Scientist: How does a binder grip a site made mostly of loops, where exposed hydrophobic side chains lie among charged ones? The target is a type VI secretion system-associated lipoprotein from Pseudomonadota.

Target sequence: MILRKNLKEQRSWLGKFLGLLLILLQGACSETPPPVPQIFLEKAYISIDPKANLDTAIAMDLLVVYEDGLVDTLFKKSALDYFENKEQILRDNPGQIDVWSWEVVPGQVVAPRSIVMTQPIPRGAVVFANYLTPGDHRIRLGKELAVQIKLGPKDFSLSPVPVDWEDAD

Starting minibinder: MEELDAKVKKDSVGNRILKIKEKSGKIIPVYIYGVKDGILYLYDDNELVKIPLSSFEKDKDYVYFEYDGARLKLKKSQFKEMLQ

Here is the predicted structure of the unmutated complex.
């Protein structure tokens, strides 16, 4: 990512300049470009510390969201806010949110889970973990193909997972 | 220029994704927006990148093209998938 970002910036300067000129010529129509997929997640791995969450089970949801305005509102919520309002949120936004849910106990061995999109243009993804300890307990995902969700004693973190290159397709 | 392996994968909802293996082993997904009038359109980091198919090089088994300062090496079967 970082290496390609620098090269893109240098190479795209001339393209951005010409593209900007073309956009200015087309700006009389006031159209925005169509959205593209922003989430490519295929698999989630979960680990949970044996002393997690004051020895209490943790509800955890991974959301994939298909609409930008909803990404903006959901990403500002704490896990407490999300879980208290989950049923209303899902009811108010039919077809715009895919949810993968876990309820795990401290020290549990958790099988990896496939993440399968139901719509072609995912716009954002977020993880909420319902800890009893203070914190927002919310992390937005990027463009990872796979993620490890590490449920620690008082909060969770994400770490990268190697993805098999030589597997079929 | 660095040469990197690449391949094309179709996801469960029909998107075609160019996967690029960096030397570190990290795999970078790039959305294939489409191919039109001999131009490959890639979308990465909110930027549309246009690559003429005429710039692609071929040998017996592979197709090569430049993207983001690297030379991507793609099997011919993967190149055919990209064009569909």
């Amino acid at each position: 990512m970082i290496l390609r970002k620098n090269l893109k910036e240098q190479r795209s300067w001339l393209g951005k300049f010409l593209g900007l000129l073309l956009i200015l010529l087309q700006g009389a129509c006031s159209e925005t470009p169509p959205p593209v997929p922003q989430i490519f997640l295929e698999k989630a791995y979960i680990s949970i510390d044996p002393k997690a969450n004051l020895d209490t089970a943790i509800a955890m949801d991974l959301l994939v969201v298909y609409e930008d305005g909803l990404v903006d509102t959901l990403f500002k919520k704490s896990a407490l806010d999300y879980f208290e309002n989950k049923e209303q949120i899902l009811r108010d936004n039919p077809g715009q949110i895919d949810v993968w849910s876990w309820e795990v106990v401290p020290g549990q061995v958790v099988a990896p889970r496939s993440i399968v999109m139901t719509q072609p243009i995912p716009r954002g993804a977020v993880v909420f973990a319902n800890y009893l300890t203070p914190g927002d307990h919310r992390i937005r995902l990027g463009k990872e193909l796979a993620v490890q969700i590490k449920l620690g004693p008082k909060d969770f973190s994400l770490s990268p997972v190697p993805v098999d290159w030589e597997d079929a397709d | 220029m660095e040469e990197l392996d690449a391949k094309v994968k179709k996801d469960s909802v029909g998107n075609r994704i160019l996967k690029i293996k960096e030397k570190s082993g990290k795999i970078i997904p790039v959305y294939i927006y489409g191919v039109k009038d001999g131009i490959l359109y890639l979308y990465d980091d909110n930027e549309l990148v246009k690559i003429p198919l005429s710039s692609f090089e071929k040998d017996k088994d592979y197709v090569y093209f430049e993207y983001d300062g690297a030379r991507l090496k793609l099997k011919k079967s993967q190149f055919k998938e990209m064009l569909q």

Colleague: It has to cover the greasy patches while giving buried polar groups partners. All structures here are computed, and each binding change reflects a model's assessment of the interface, not a measurement. We compare each mutant with the incumbent, the best design so far.

Scientist: What happens with p.Val13Ala, p.Lys19Ile and p.Tyr43Arg in the binder?

Colleague: They are predicted to be beneficial, and this mutant becomes the incumbent. Loop residue Ala13 keeps only target Pro120 of valine's contacts. Ile19, in strand 2, gives up a salt bridge to target Glu42 but still packs against Leu145 and Trp165. Arg43, in strand 5, retains target Val36 and adds a hydrogen bond to the Pro34 backbone. The pose shifts, and binder Asp44 engages target Gln38 and Lys143. No single replacement can take the credit.

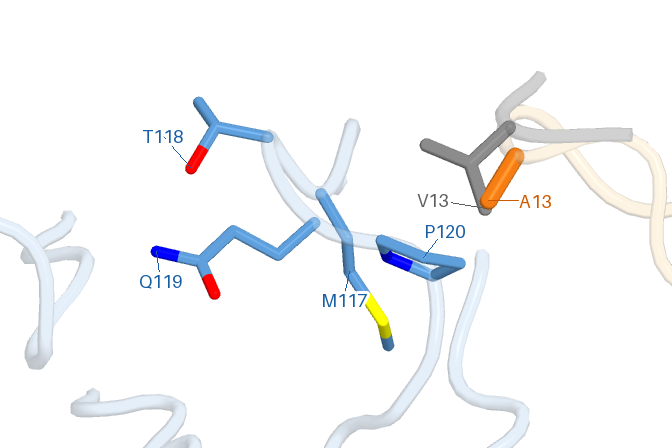
Binder p.Val13Ala near target Met117, Gln119 and Pro120, with the old side chain gray, the new orange and target residues blue. Here and below, any dashes link polar atoms that lie close in one sampled model; only those that persist from model to model count as bonds in the text.

Scientist: And p.Lys9Arg, p.Ile27Val and p.Glu81Lys?

Colleague: The set is computed to be favorable and carries forward, with a shifted pose. Arg9, in strand 1, keeps the salt bridge to target Glu42 and also reaches the Asp164 backbone, plausibly because guanidinium can donate hydrogen bonds in several directions. Val27, in strand 3, loses target Leu145 but retains Val163 and Trp165. Helix residue 81, previously unengaged, now bonds to the target's Asp169 backbone.

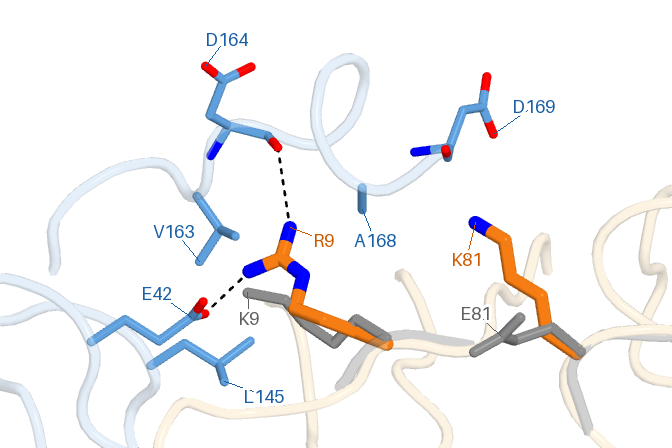
p.Lys9Arg and p.Glu81Lys near target Glu42, Asp164 and Asp169, with the old binder laid onto the new pose.

Scientist: What about p.Leu4Pro, p.Glu22Asn and p.Lys81Asn?

Colleague: They are predicted to weaken binding. Strand positions 4 and 22 make no lasting target contact before or after, while the shorter Asn81 loses the bond to target Asp169. Proline may also disturb its strand.

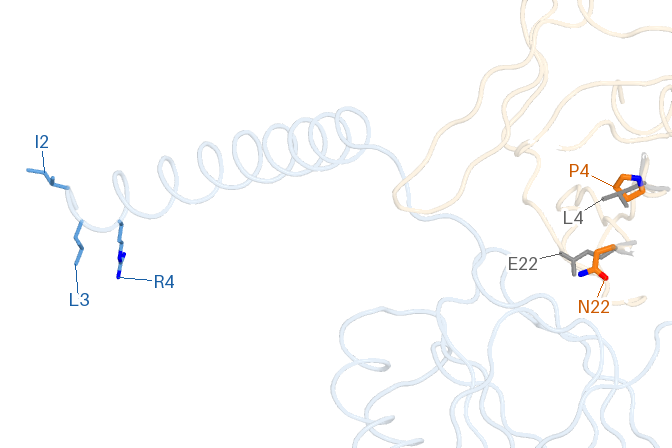
p.Glu22Asn and p.Leu4Pro, with target Ile2, Leu3 and Arg4.

Scientist: How do p.Glu22Arg, p.Asp45Met and p.Ala70Pro fare?

Colleague: They are computed to be strongly unfavorable, and no reliable complex emerges. In the incumbent, loop residue Asp45 hydrogen-bonds to target Gln38 and pairs with Arg123, which methionine cannot reproduce. Positions 22 and 70 have no stable target contacts, though proline could disrupt strand 8.

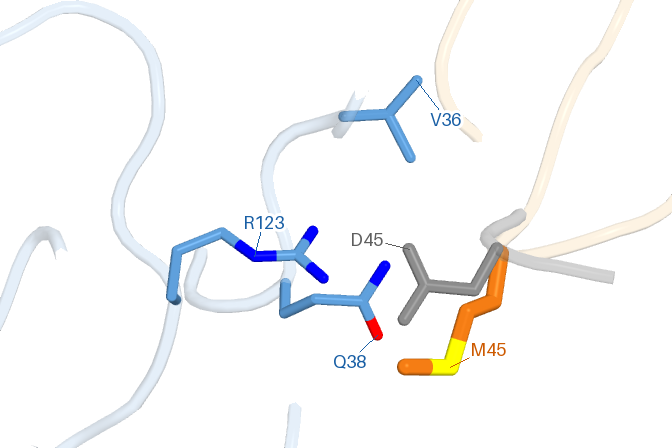
p.Asp45Met, with target Val36, Gln38 and Arg123.

Scientist: Take p.Leu4Val, p.Ala13Gln and p.Glu22Lys.

Colleague: These are predicted to be neutral, so the incumbent stays. Gln13 spreads over target Met117 through Pro120 and bonds to the Met117 backbone, but binder Ser12, Asn15 and Gln78 lose contacts. Gains and losses may cancel. Positions 4 and 22 remain unengaged.

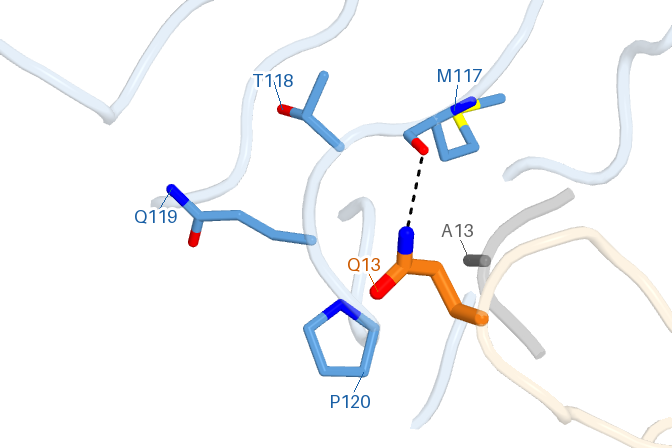
p.Ala13Gln, with target Met117, Thr118, Gln119 and Pro120.

Scientist: What do p.Lys21Ala, p.Arg43Tyr and p.Asp44Gln do?

Colleague: The combination is predicted to be highly deleterious. Ala21, in strand 2, still touches target Trp165, but Tyr43 loses the Pro34 backbone bond, and its uncharged neighbor Gln44 holds neither Gln38 nor Lys143. Binder Asp45 loses its partners too, suggesting that these polar contacts support each other.

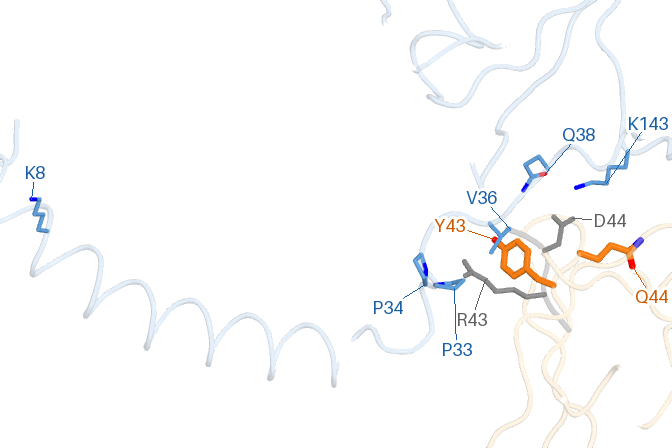
p.Arg43Tyr and p.Asp44Gln, with target Pro34, Val36, Gln38 and Lys143.

Scientist: And p.Asp68His with p.Lys75Arg?

Colleague: The pair is computed to be neutral and is not kept. Loop position 68 stays unengaged. Arg75, in strand 8, loses lysine's salt bridge to target Asp169, so that bridge appears dispensable.

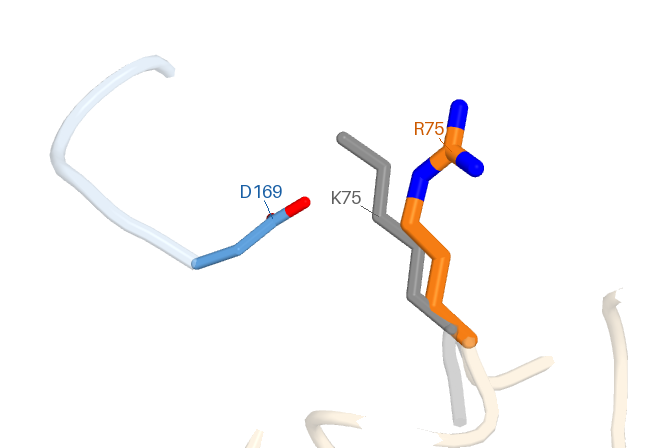
p.Lys75Arg, with target Asp169.

Scientist: What follows from p.Ala13Arg, p.Ala70Lys and p.Gln78Met?

Colleague: Binding is predicted to weaken sharply. Arg13 adds target Met117 and Pro122, but binder Ser12 loses Val116 and its Met117 backbone bond, perhaps because the loop is crowded. In the helix, Met78 replaces a hydrogen bond to target Asp169 with mere packing. Lys70 finds no partner.

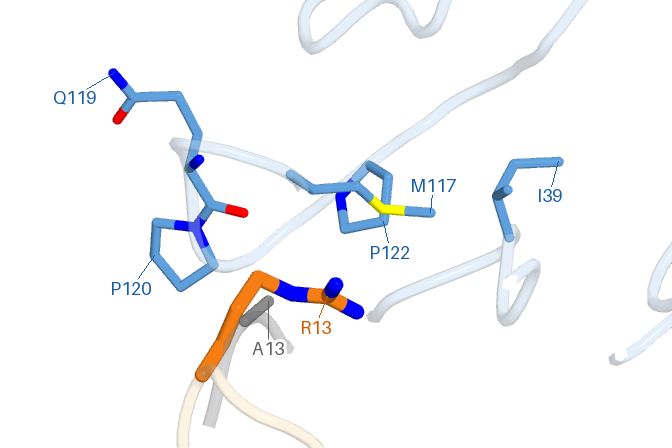
p.Ala13Arg, with target Met117, Pro120 and Pro122.

Scientist: Consider p.Pro29Ala, p.Glu47Lys and p.Ala70Lys.

Colleague: They are computed to be unfavorable. Ala29, in strand 3, retains target Phe40 and makes a backbone hydrogen bond with Lys143, helped perhaps by an amide hydrogen that proline lacks. However, the pose moves, and binder Ser12 and Asp44 lose hydrogen bonds. Neither new lysine engages the target.

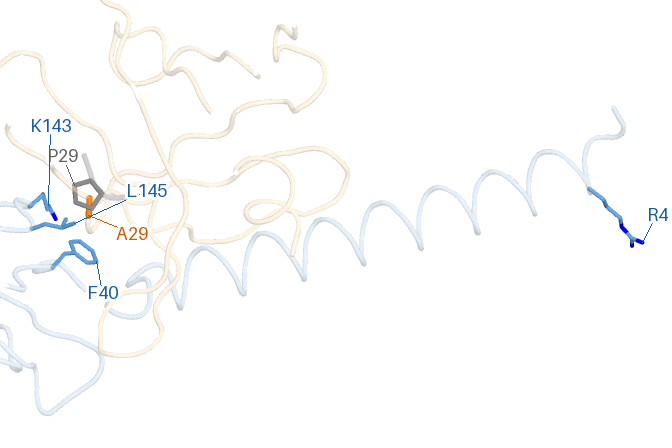
p.Pro29Ala, with target Phe40, Lys143 and Leu145.

Scientist: What about p.Arg9Lys, p.Tyr31Phe and p.Arg43Ile?

Colleague: These are predicted to be strongly deleterious. Lys9 keeps target Glu42 but loses the Asp164 backbone. Ile43 packs on target Pro33 and Val36 but cannot hydrogen-bond to Pro34. Phe31, in strand 3, preserves tyrosine's packing on target Val36 and Pro37. The pose shifts, and the lost backbone bonds are plausible causes of the decline.

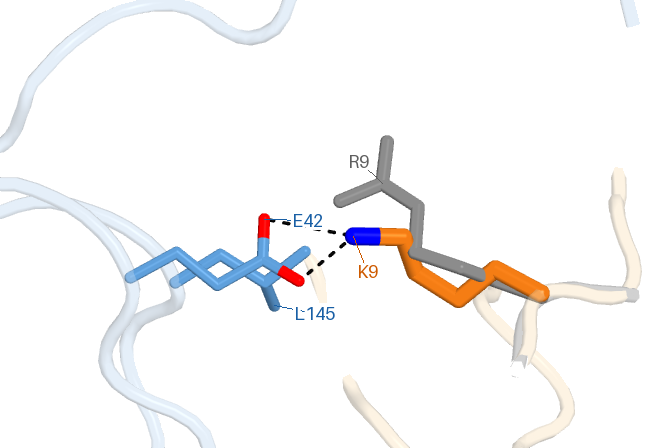
p.Arg9Lys near target Glu42 and Leu145, with the old binder laid onto the new pose.

Scientist: And p.Lys21Tyr with p.Ile28Tyr?

Colleague: They are computed to be very unfavorable, leaving no trustworthy binding arrangement. In the incumbent, Lys21 lies against target Trp165, while Ile28, in strand 3, makes no stable target contact. Two bulky rings may not fit, but the contacts cannot settle that.

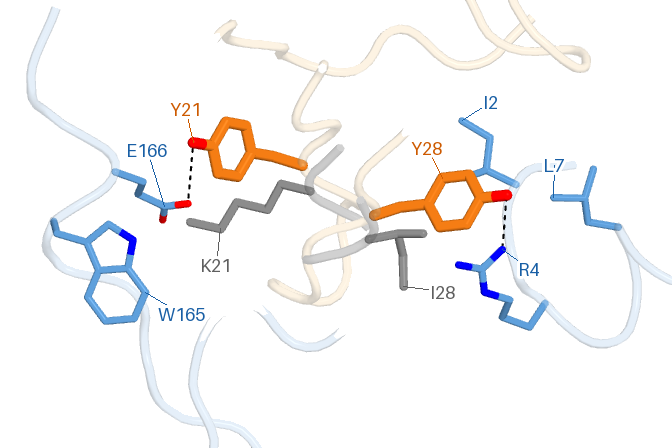
p.Ile28Tyr and p.Lys21Tyr, with target Leu7, Trp165 and Glu166.

Scientist: How do p.Ser12Tyr, p.Ile19Tyr and p.Asp68Tyr compare?

Colleague: They are predicted to weaken binding greatly. Tyr12 swaps the target's Met117 backbone bond for one to Gln119, Tyr19 touches Leu145 as well as Trp165, and Tyr68 reaches Leu7 and Arg11. But the pose shifts, and binder Asp44 and Asp45 both lose their bonds to target Gln38. The added packing may come at the expense of polar alignment.

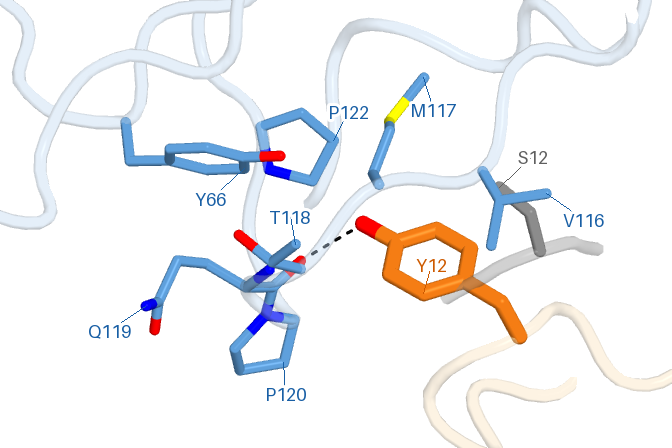
p.Ser12Tyr, with target Val116, Met117 and Gln119.

Scientist: What happens with p.Lys7Arg and p.Asp11Thr?

Colleague: This strand 1 pair is predicted to strengthen binding and becomes the incumbent. Arg7 keeps lysine's packing and backbone bond with target Trp165, losing Ala168 but adding a salt bridge to Asp167. Thr11 packs against target Phe40, which aspartate only grazes; an uncharged, methyl-bearing side chain probably suits that ring better. Binder Ser12 gains a bond to the target's Ile115 backbone, and Lys81 pairs with Asp169 as binder Lys75 and Gln78 release it.

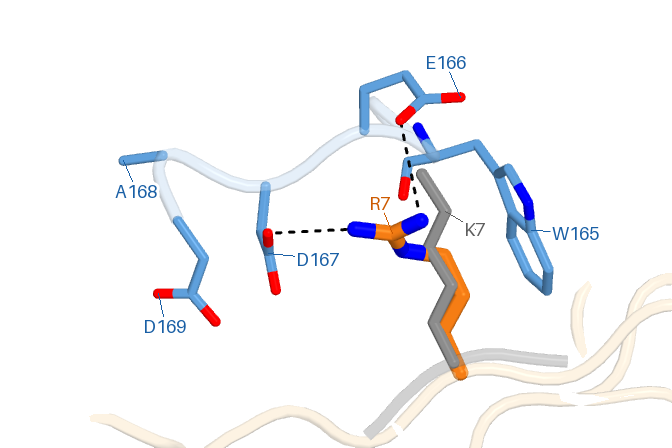
p.Lys7Arg, with target Trp165, Asp167 and Ala168.

Scientist: And p.Arg7Ala, p.Ser12Gly and p.Asp45Glu?

Colleague: They are computed to be markedly unfavorable. Ala7 retains only packing on target Trp165, and Gly12 loses the bonds to the Ile115 and Met117 backbones. Glu45 keeps its charge but loses the bonds to target Gln38 and Arg123, suggesting that length matters there.

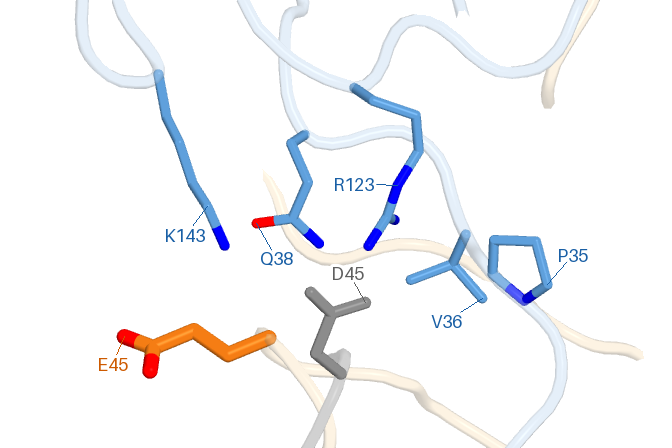
p.Asp45Glu, with target Gln38, Arg123 and Lys143.

Scientist: What of p.Ile17Val, p.Lys21His and p.Tyr31Ala?

Colleague: The set is predicted to be severely deleterious, with no dependable pose. In the incumbent, Ile17 in strand 2 covers target Phe40, Lys21 meets Trp165, and Tyr31 covers Val36 and Pro37. Shorter side chains may leave these surfaces poorly packed.

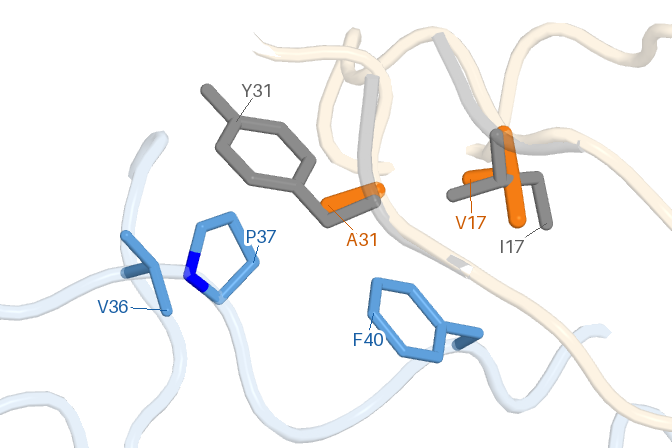
p.Tyr31Ala and p.Ile17Val near target Val36, Pro37 and Phe40, with the mutant laid onto the earlier design's pose.

Scientist: How about p.Arg9Lys with p.Lys21Ala?

Colleague: Predicted binding weakens substantially. Lys9 retains target Glu42 but loses Leu145 and the backbone bonds to Asp164 and Trp165, and the pose shifts. Ala21 still touches Trp165. The arginine's wider network looks important, though either replacement could contribute.

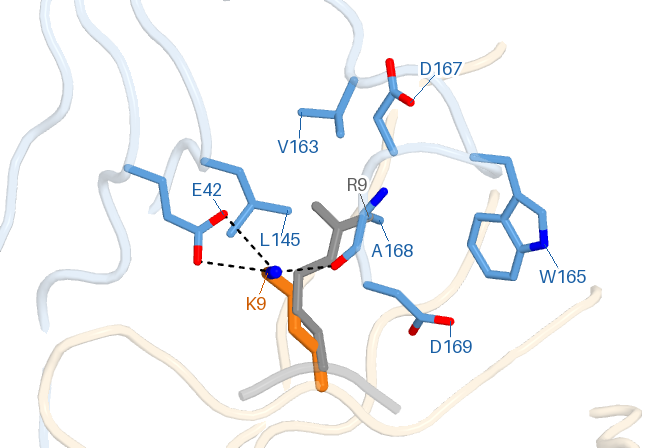
p.Arg9Lys, with target Glu42, Leu145 and Trp165.

Scientist: And p.Thr11Ile with p.Pro29Leu?

Colleague: They are computed to be strongly unfavorable. Ile11 touches target Glu42 as well as Phe40, while Leu29 keeps Phe40 and Leu145 but loses Lys143. Binder Ser12, Ala13 and Ile19 each lose a contact, so the extra bulk may disturb the surrounding fit.

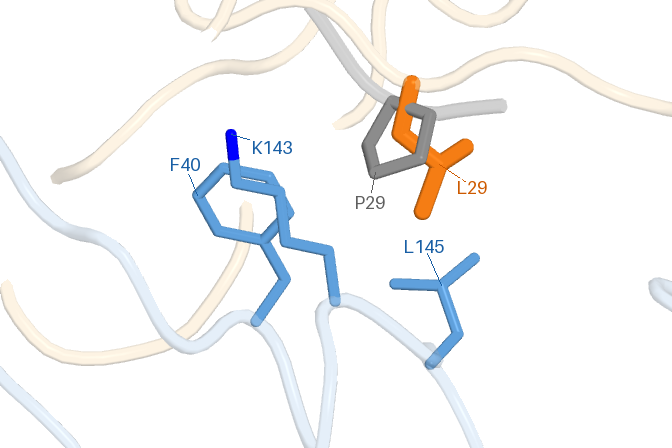
p.Pro29Leu, with target Phe40, Lys143 and Leu145.

Scientist: Which design is best overall?

Colleague: The incumbent carrying p.Lys7Arg, p.Lys9Arg, p.Asp11Thr, p.Val13Ala, p.Lys19Ile, p.Ile27Val, p.Tyr43Arg and p.Glu81Lys. Its modelled interface is confident, and it is predicted to bind far better than the start.

Final sequence: MEELDARVRKTSAGNRILIIKEKSGKVIPVYIYGVKDGILYLRDDNELVKIPLSSFEKDKDYVYFEYDGARLKLKKSQFKKMLQ

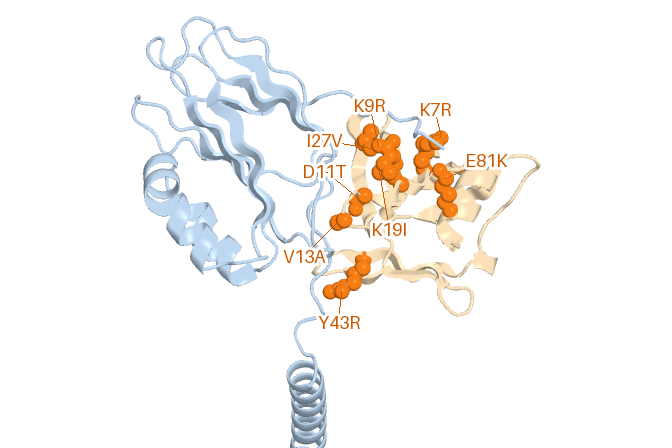
The final complex, with the target pale blue, the binder pale orange and side chains differing from the start as orange spheres.

Scientist: So what does this target want?

Colleague: The replacements come in groups, so individual preferences are inferences. The predictions favor binder Arg7, Arg9 and Lys81 along the target's acidic tail, with Arg9 also bridging to Glu42. They favor modest packing groups at binder Thr11, Ile17 and Pro29 around target Phe40, and Ile19, Val27 and Lys21 against Trp165. Binder Ser12 and Asn15 bond to the backbone of the target's Ile115–Pro120 loop, with Ala13 packing alongside. Binder Tyr31 and Tyr33 cover target Val36, Arg43 bonds to the Pro34 backbone, and the short acids Asp44 and Asp45 meet Gln38, Lys143 and Arg123.

The predictions argue against extra bulk at binder positions 11, 12 and 29, arginine at 13, prolines introduced into strands, and trading backbone hydrogen bonds for packing. Even charge-preserving swaps, such as lysine at 9 or glutamate at 45, can lose the modelled contacts.